# Side-chain swaps in a minibinder against a DUF4288 protein

The starting design was a 63-residue, three-helix minibinder set against a DUF4288 domain-containing protein from Actinomycetota. Every structure and outcome here was predicted by computation, not measured in a lab.

Target: MSALSASVYRVTVRGRFRNLTEQAQRYLAGAQAEHDIFRSAYTEEGTFTYDERIQFFNLRYEVRAVDAAAAEATGQSEAELFLRTMGFGYDRLTVQVVDVSAIWDDVERRR

Starting binder: SRKLRIMRRALRLLRKLNPSGYKDVEARLRAIASGKMSRYARRAAFRFLYRILKRYLKWVLSQ

The binder's third helix lay across a largely nonpolar patch on a target helix, formed by Leu81, Phe82, Thr85 and Met86. Binder arginines met the target's acidic Glu44, Glu45 and Glu78, while binder Asn18 and Asp24 reached target Arg84. Each trial was built on and compared with the best design so far, called the parent sequence.

## Around target Leu81 and Thr85

Trial 1 was L14Q/R28E/I52V. Binder Leu14 had touched target Thr85, Arg28 had engaged target Ser77, Glu78 and Leu81, and Ile52 had covered target Leu81, Phe82 and Thr85. Under these swaps, predicted affinity moved downward. Gln14 hydrogen-bonded to the Thr85 backbone, but Glu28 kept only the Leu81 contact and Val52 fell short of Leu81. Charge reversal near Glu78 and thinner packing may both have contributed.

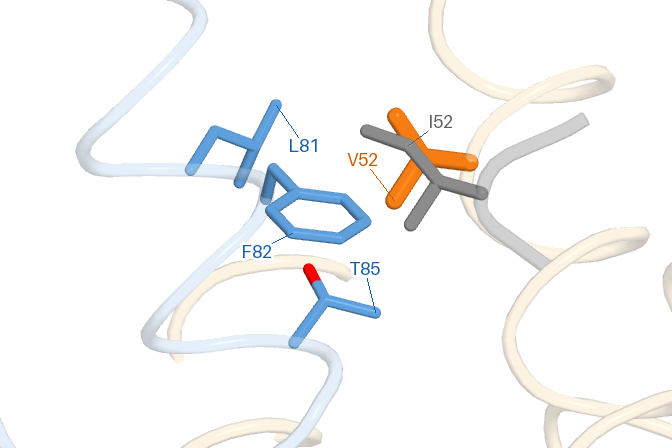
I52V, with the old side chain in gray, the new one in orange, and target Leu81, Phe82 and Thr85 in blue. Throughout, dashed lines are the polar contacts of just the one model drawn; only those that persist from model to model count as bonds in the text.

Trial 2, N18L/V25M/I52V, again shortened binder Ile52. It also replaced Asn18, which had hydrogen-bonded to the target backbone at Arg84 and Thr85, and Val25, which had touched Thr85. Binding was predicted to be greatly weakened. No reliable placement emerged to explain this, although a leucine side chain cannot form asparagine's hydrogen bonds.

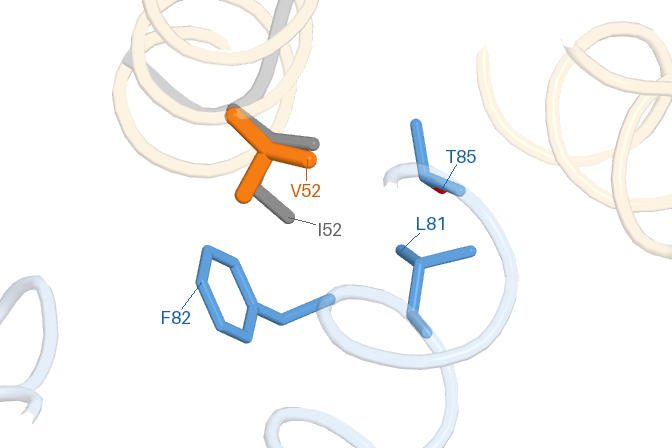
I52V overlaid on the parent pose, with target Leu81, Phe82 and Thr85.

Trial 3, R28F, replaced the binder arginine that had hydrogen-bonded to target Ser77 and formed a salt bridge with Glu78. With this swap introduced, binding was expected to weaken. Phe28 kept only the packing on target Leu81, which binder Phe48 no longer touched. The ring probably could not repay the lost polar contacts.

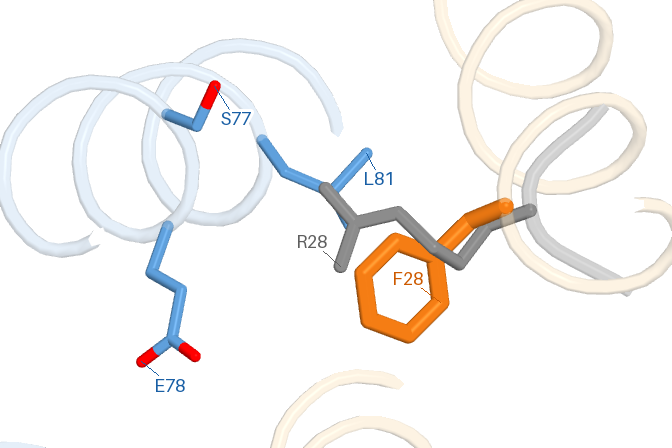
R28F beside target Ser77, Glu78 and Leu81.

## Along the binder's third helix

Trial 4 was N18S/A44H/W59K. Binder Asn18 had held the target backbone, Ala44 had lacked a steady partner, and Trp59 had rested on target Tyr27 and Met86. In the prediction, the variant fell far short of the parent sequence. Its position on the target was uncertain, and no single swap could be blamed.

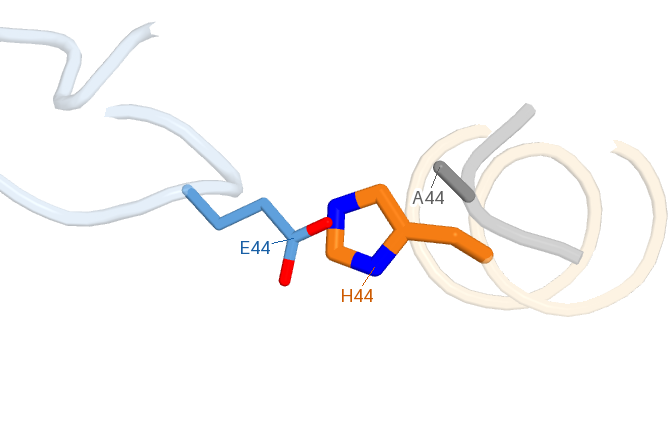
A44H overlaid on the parent pose, near target Glu44.

Trial 5, A44D/F48L/Y56Q, changed the binder's unpartnered Ala44 and two aromatics: Phe48, against target Glu45, Glu78 and Leu81, and Tyr56, against target Thr85 and Met86. Predicted binding afterward was much weaker, with no dependable pose. Losing either ring, or adding an acid near the target's glutamates, could have been responsible.

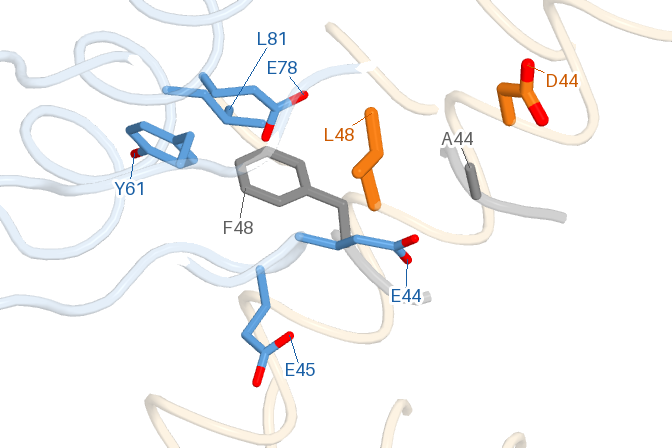
F48L and A44D with target Glu44, Glu45, Tyr61, Glu78 and Leu81.

Trial 6, Y56L, changed only the binder tyrosine lying on target Thr85 and Met86. Computed affinity dropped steeply, and the binder had no clear placement. Because leucine is also hydrophobic, the site probably depended on tyrosine's reach, flat ring or hydroxyl.

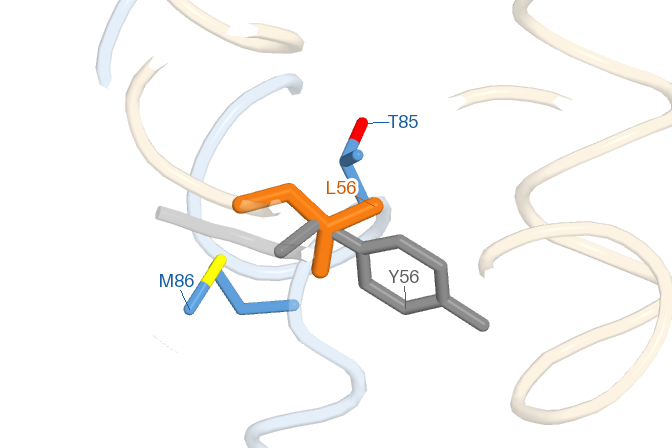
Y56L beside target Thr85 and Met86.

Trial 7, F48V, shrank the binder residue facing target Glu45, Glu78 and Leu81. Predicted binding was greatly improved, and the swap entered the parent sequence. Val48 packed against Glu78, binder Arg51 gained a salt bridge to Glu78 and a hydrogen bond to the target's Glu44 backbone, and binder Arg55 reached the Glu45 backbone. Binder Arg28 and Arg47 lost salt bridges, and Val25 slipped from target Thr85. The bulky ring may have crowded this acidic region.

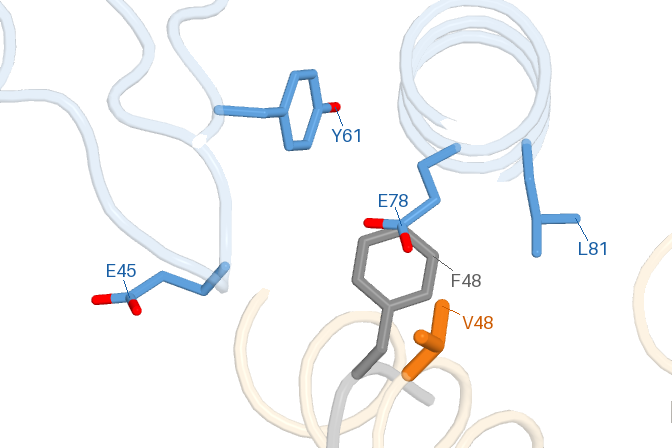
F48V among target Glu45, Tyr61, Glu78 and Leu81.

## Facing target Arg84 and Leu81

Trial 8, D24L, replaced the binder aspartate that had formed a salt bridge with target Arg84. With leucine there, binding was expected to weaken sharply. Leu24 still touched Arg84 but could not pair with its charge, the likely cost. Among other shifts, binder Tyr56 lost contact with target Thr85.

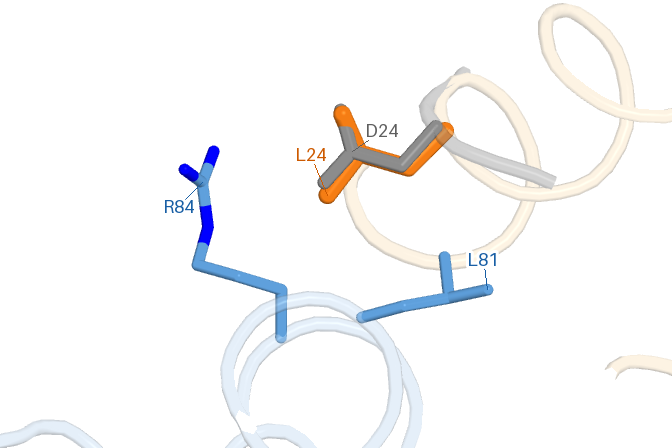
D24L beside target Leu81 and Arg84.

Trial 9, L49F, enlarged a binder leucine that had only grazed target Leu81. The modelled variant underperformed the parent sequence by a wide margin. Phe49 did pack against Leu81, so the contacts left the loss unexplained.

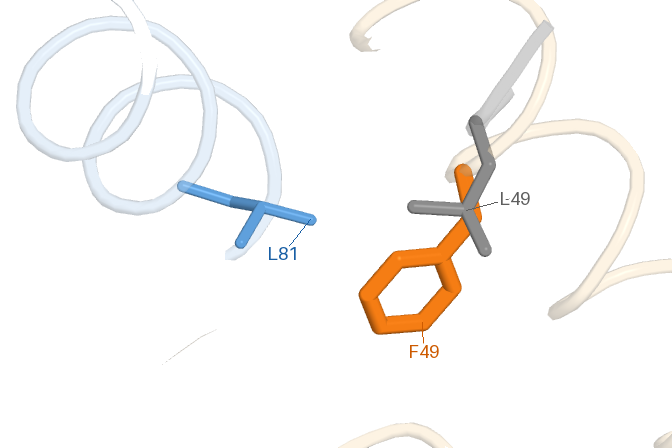
L49F beside target Leu81.

Trial 10 was N18Y/R28L/I52Y. Binder Asn18 had bonded to the target backbone, Arg28 had met target Ser77 and Leu81, and Ile52 had sat on the nonpolar patch. Computed binding was far weaker. No trustworthy pose was found, so crowding by the tyrosines remained a guess.

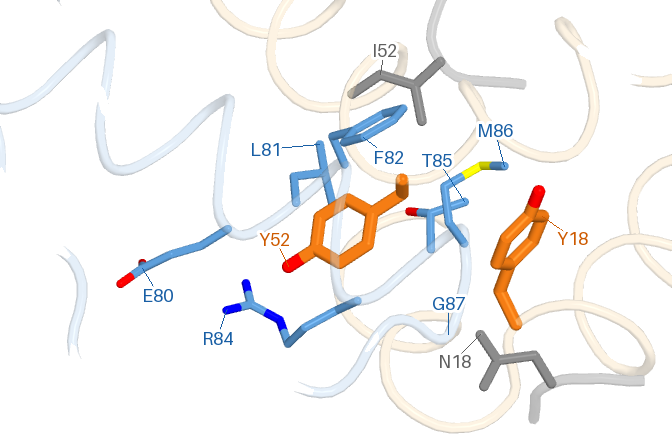
N18Y and I52Y overlaid on the parent pose, with target residues including Leu81, Phe82, Arg84 and Thr85.

## From target Glu78 across to Tyr27

Trial 11 was R28Y/A44R/W59F. Binder Arg28 had met target Ser77 and Leu81, Ala44 had no steady contact, and Trp59 by then lay against target Tyr27, Leu28, Ala31, His35, Met86 and Phe88. Predicted affinity moved upward, and all three swaps were carried forward.

Binder Tyr28 hydrogen-bonded to target Glu78 and packed on Leu81, while Phe59 settled against target Gln23, Ala24, Tyr27 and Met86. Binder Arg44 took over the Glu78 salt bridge from Arg51 and bonded to the target backbone at Glu44 and Glu62. Binder Tyr40 also reached target Arg64. A long cation plausibly suited the acidic region, but its share of the gain was not isolated.

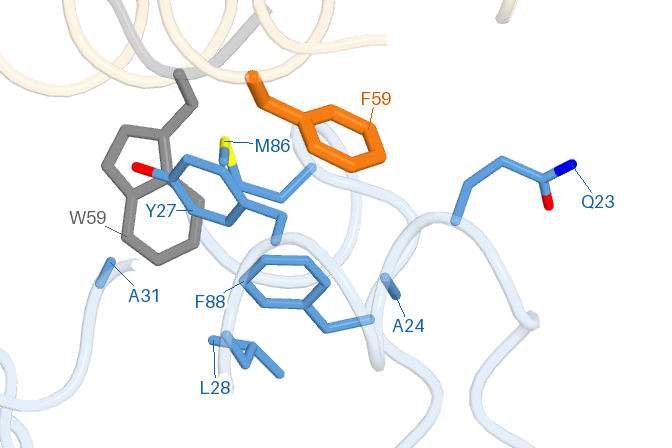
W59F with target residues including Gln23, Ala24, Tyr27 and Met86.

Trial 12, R55H, replaced a binder arginine lying on target Phe82 and Met86. Predicted binding was essentially unchanged, and the parent sequence stayed. His55 touched the same residues, suggesting that packing mattered more than charge here.

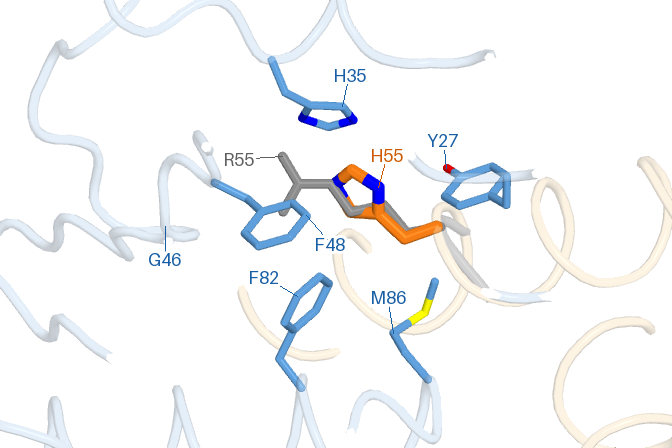
R55H with target residues including Tyr27, His35, Phe82 and Met86.

Trial 13, I52R, changed the binder isoleucine on target Leu81, Phe82 and Thr85. With arginine introduced, binding was expected to weaken greatly. Arg52 kept those neighbours, but binder Tyr40, Arg44 and Arg47 lost polar contacts. Burying a charge against nonpolar side chains was probably costly.

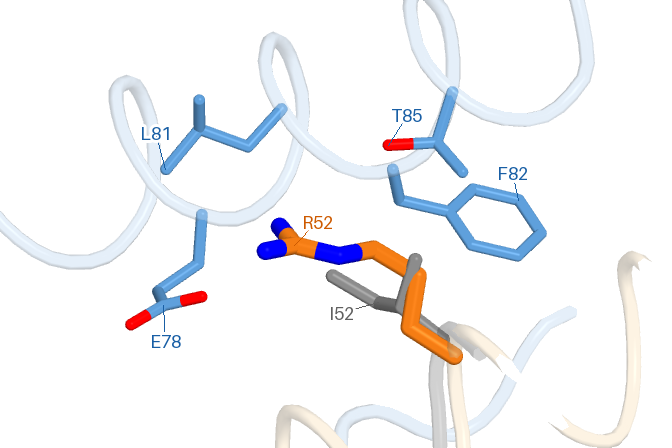
I52R among target Glu78, Leu81, Phe82 and Thr85.

Trial 14 was Y40V/R47K/V48D. Binder Tyr40 had held target Arg64, Arg47 had paired with target Glu44 and Glu45, and Val48 had touched target Glu45 and Glu78. The variant was predicted to do far worse than the parent sequence. Val40 lost contact, Lys47 paired only with Glu44, and Asp48 sat close to Glu78, which lost its salt bridge to binder Arg44. Repulsion between the acids was a likely contributor.

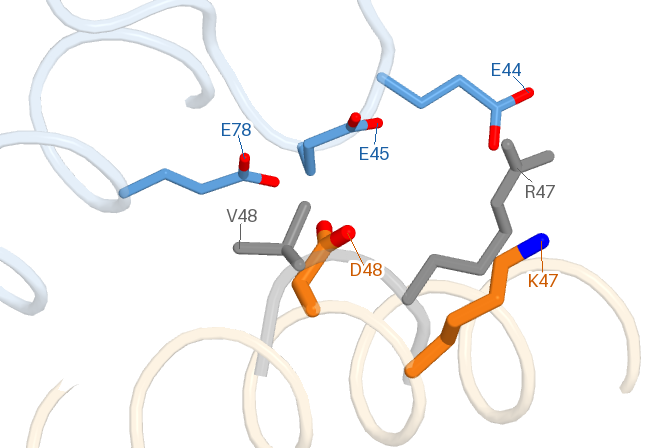
V48D and R47K with target Glu44, Glu45 and Glu78.

Trial 15 was Y28F/Y40S/R55M. Binder Tyr28 had bonded to target Glu78 and Tyr40 to target Arg64, while Arg55 had covered target Phe82 and Met86. Modelled binding was about the same, and the swaps were not kept. Phe28 touched only target Leu81 and Ser40 had no steady partner, but Met55 added target Tyr27, His35, Phe48 and Phe88. Broader packing may have offset the losses, or binder Arg44 may have sufficed for Glu78.

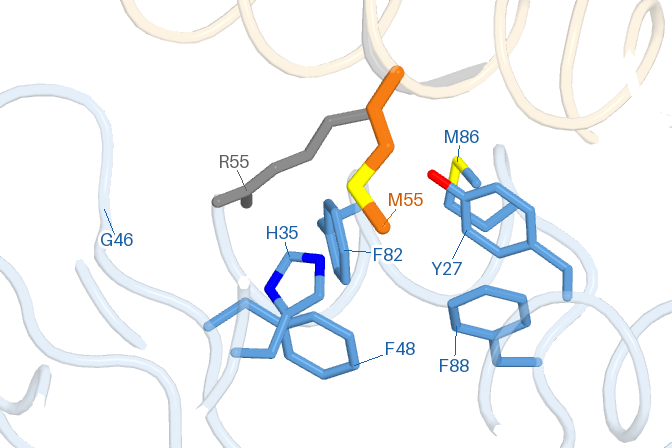
R55M with target residues including Tyr27, His35, Phe48, Phe82, Met86 and Phe88.

## Toward the binder's C-terminus

Trial 16 was R47E/Y56V/Q63W. Binder Arg47 had paired with target Glu44 and Glu45, Tyr56 had covered target Thr85 and Met86, and Gln63 had touched target Gln23. Predicted affinity moved sharply downward. Trp63 engaged target Tyr27, but Glu47 had no steady partner, Val56 touched target Phe82 and Met86, and binder Ile52 left Thr85. Lost charge pairing and poorer cover of Thr85 probably outweighed any gain.

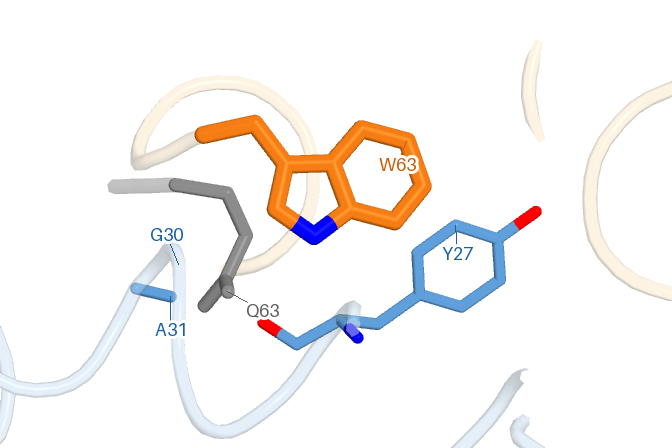
Q63W with target Tyr27, Gly30 and Ala31, the parent binder overlaid on the new pose.

Trial 17, R51H, replaced a binder arginine that now only leaned on target Glu45. Computed binding was about level with the parent sequence, which was retained. His51 kept that contact, while binder Val48 lost it and Arg55 bonded to the target's Gly46 backbone. With no salt bridge at stake, the charge seemed dispensable.

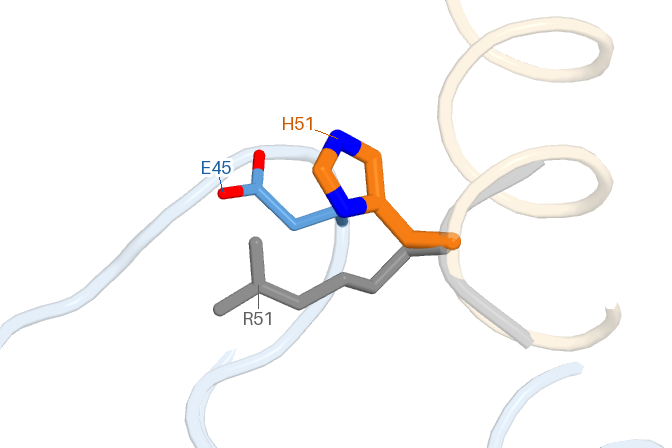
R51H beside target Glu45.

Trial 18 was V25F/I52V/F59Y. Binder Val25 had brushed target Leu81 and Thr85, Ile52 had sat on the nonpolar patch, and Phe59 had met target Gln23, Ala24, Tyr27 and Met86. With these swaps, binding was expected to weaken greatly. The variant could not be placed reliably, leaving the cause open. Every trial containing I52V had lost ground, but none tested it alone.

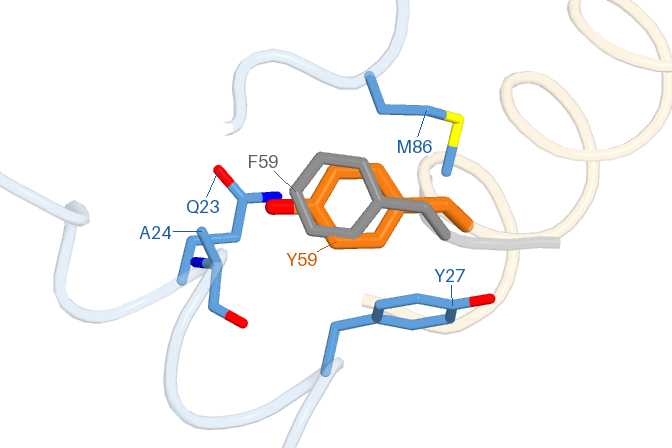
F59Y with target Gln23, Ala24, Tyr27 and Met86.

## The whole interface

The best design came from trial 11 and carried R28Y/A44R/F48V/W59F. It was predicted to bind far better than the start, with a confidently modelled interface.

Final binder: SRKLRIMRRALRLLRKLNPSGYKDVEAYLRAIASGKMSRYARRRAFRVLYRILKRYLKFVLSQ

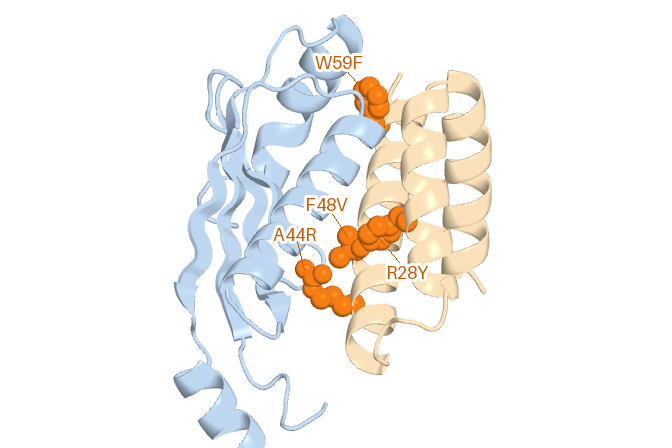
The final complex, with the target in pale blue, the binder in pale orange and side chains that differ from the start as orange spheres.

The predictions favored a nonpolar centre, with binder Ile52 and aromatic Tyr56 covering target Leu81, Phe82, Thr85 and Met86. Beside it they favored a small, uncharged valine at binder position 48 and an acid at 24 to pair with target Arg84. Support for the binder's backbone-bonding Asn18, for Tyr28 and Arg44 at target Glu78, for Arg47 at target Glu44 and Glu45, and for Phe59 at target Tyr27 came only from combined swaps. Binder positions 51 and 55 tolerated the changes tried.

The predictions disfavored a charge at binder position 52, a smaller side chain at 56, phenylalanine at 48 or 49, and loss of the acid at 24. Every variant that added an acid facing the target's glutamates also fared worse, though always alongside other swaps.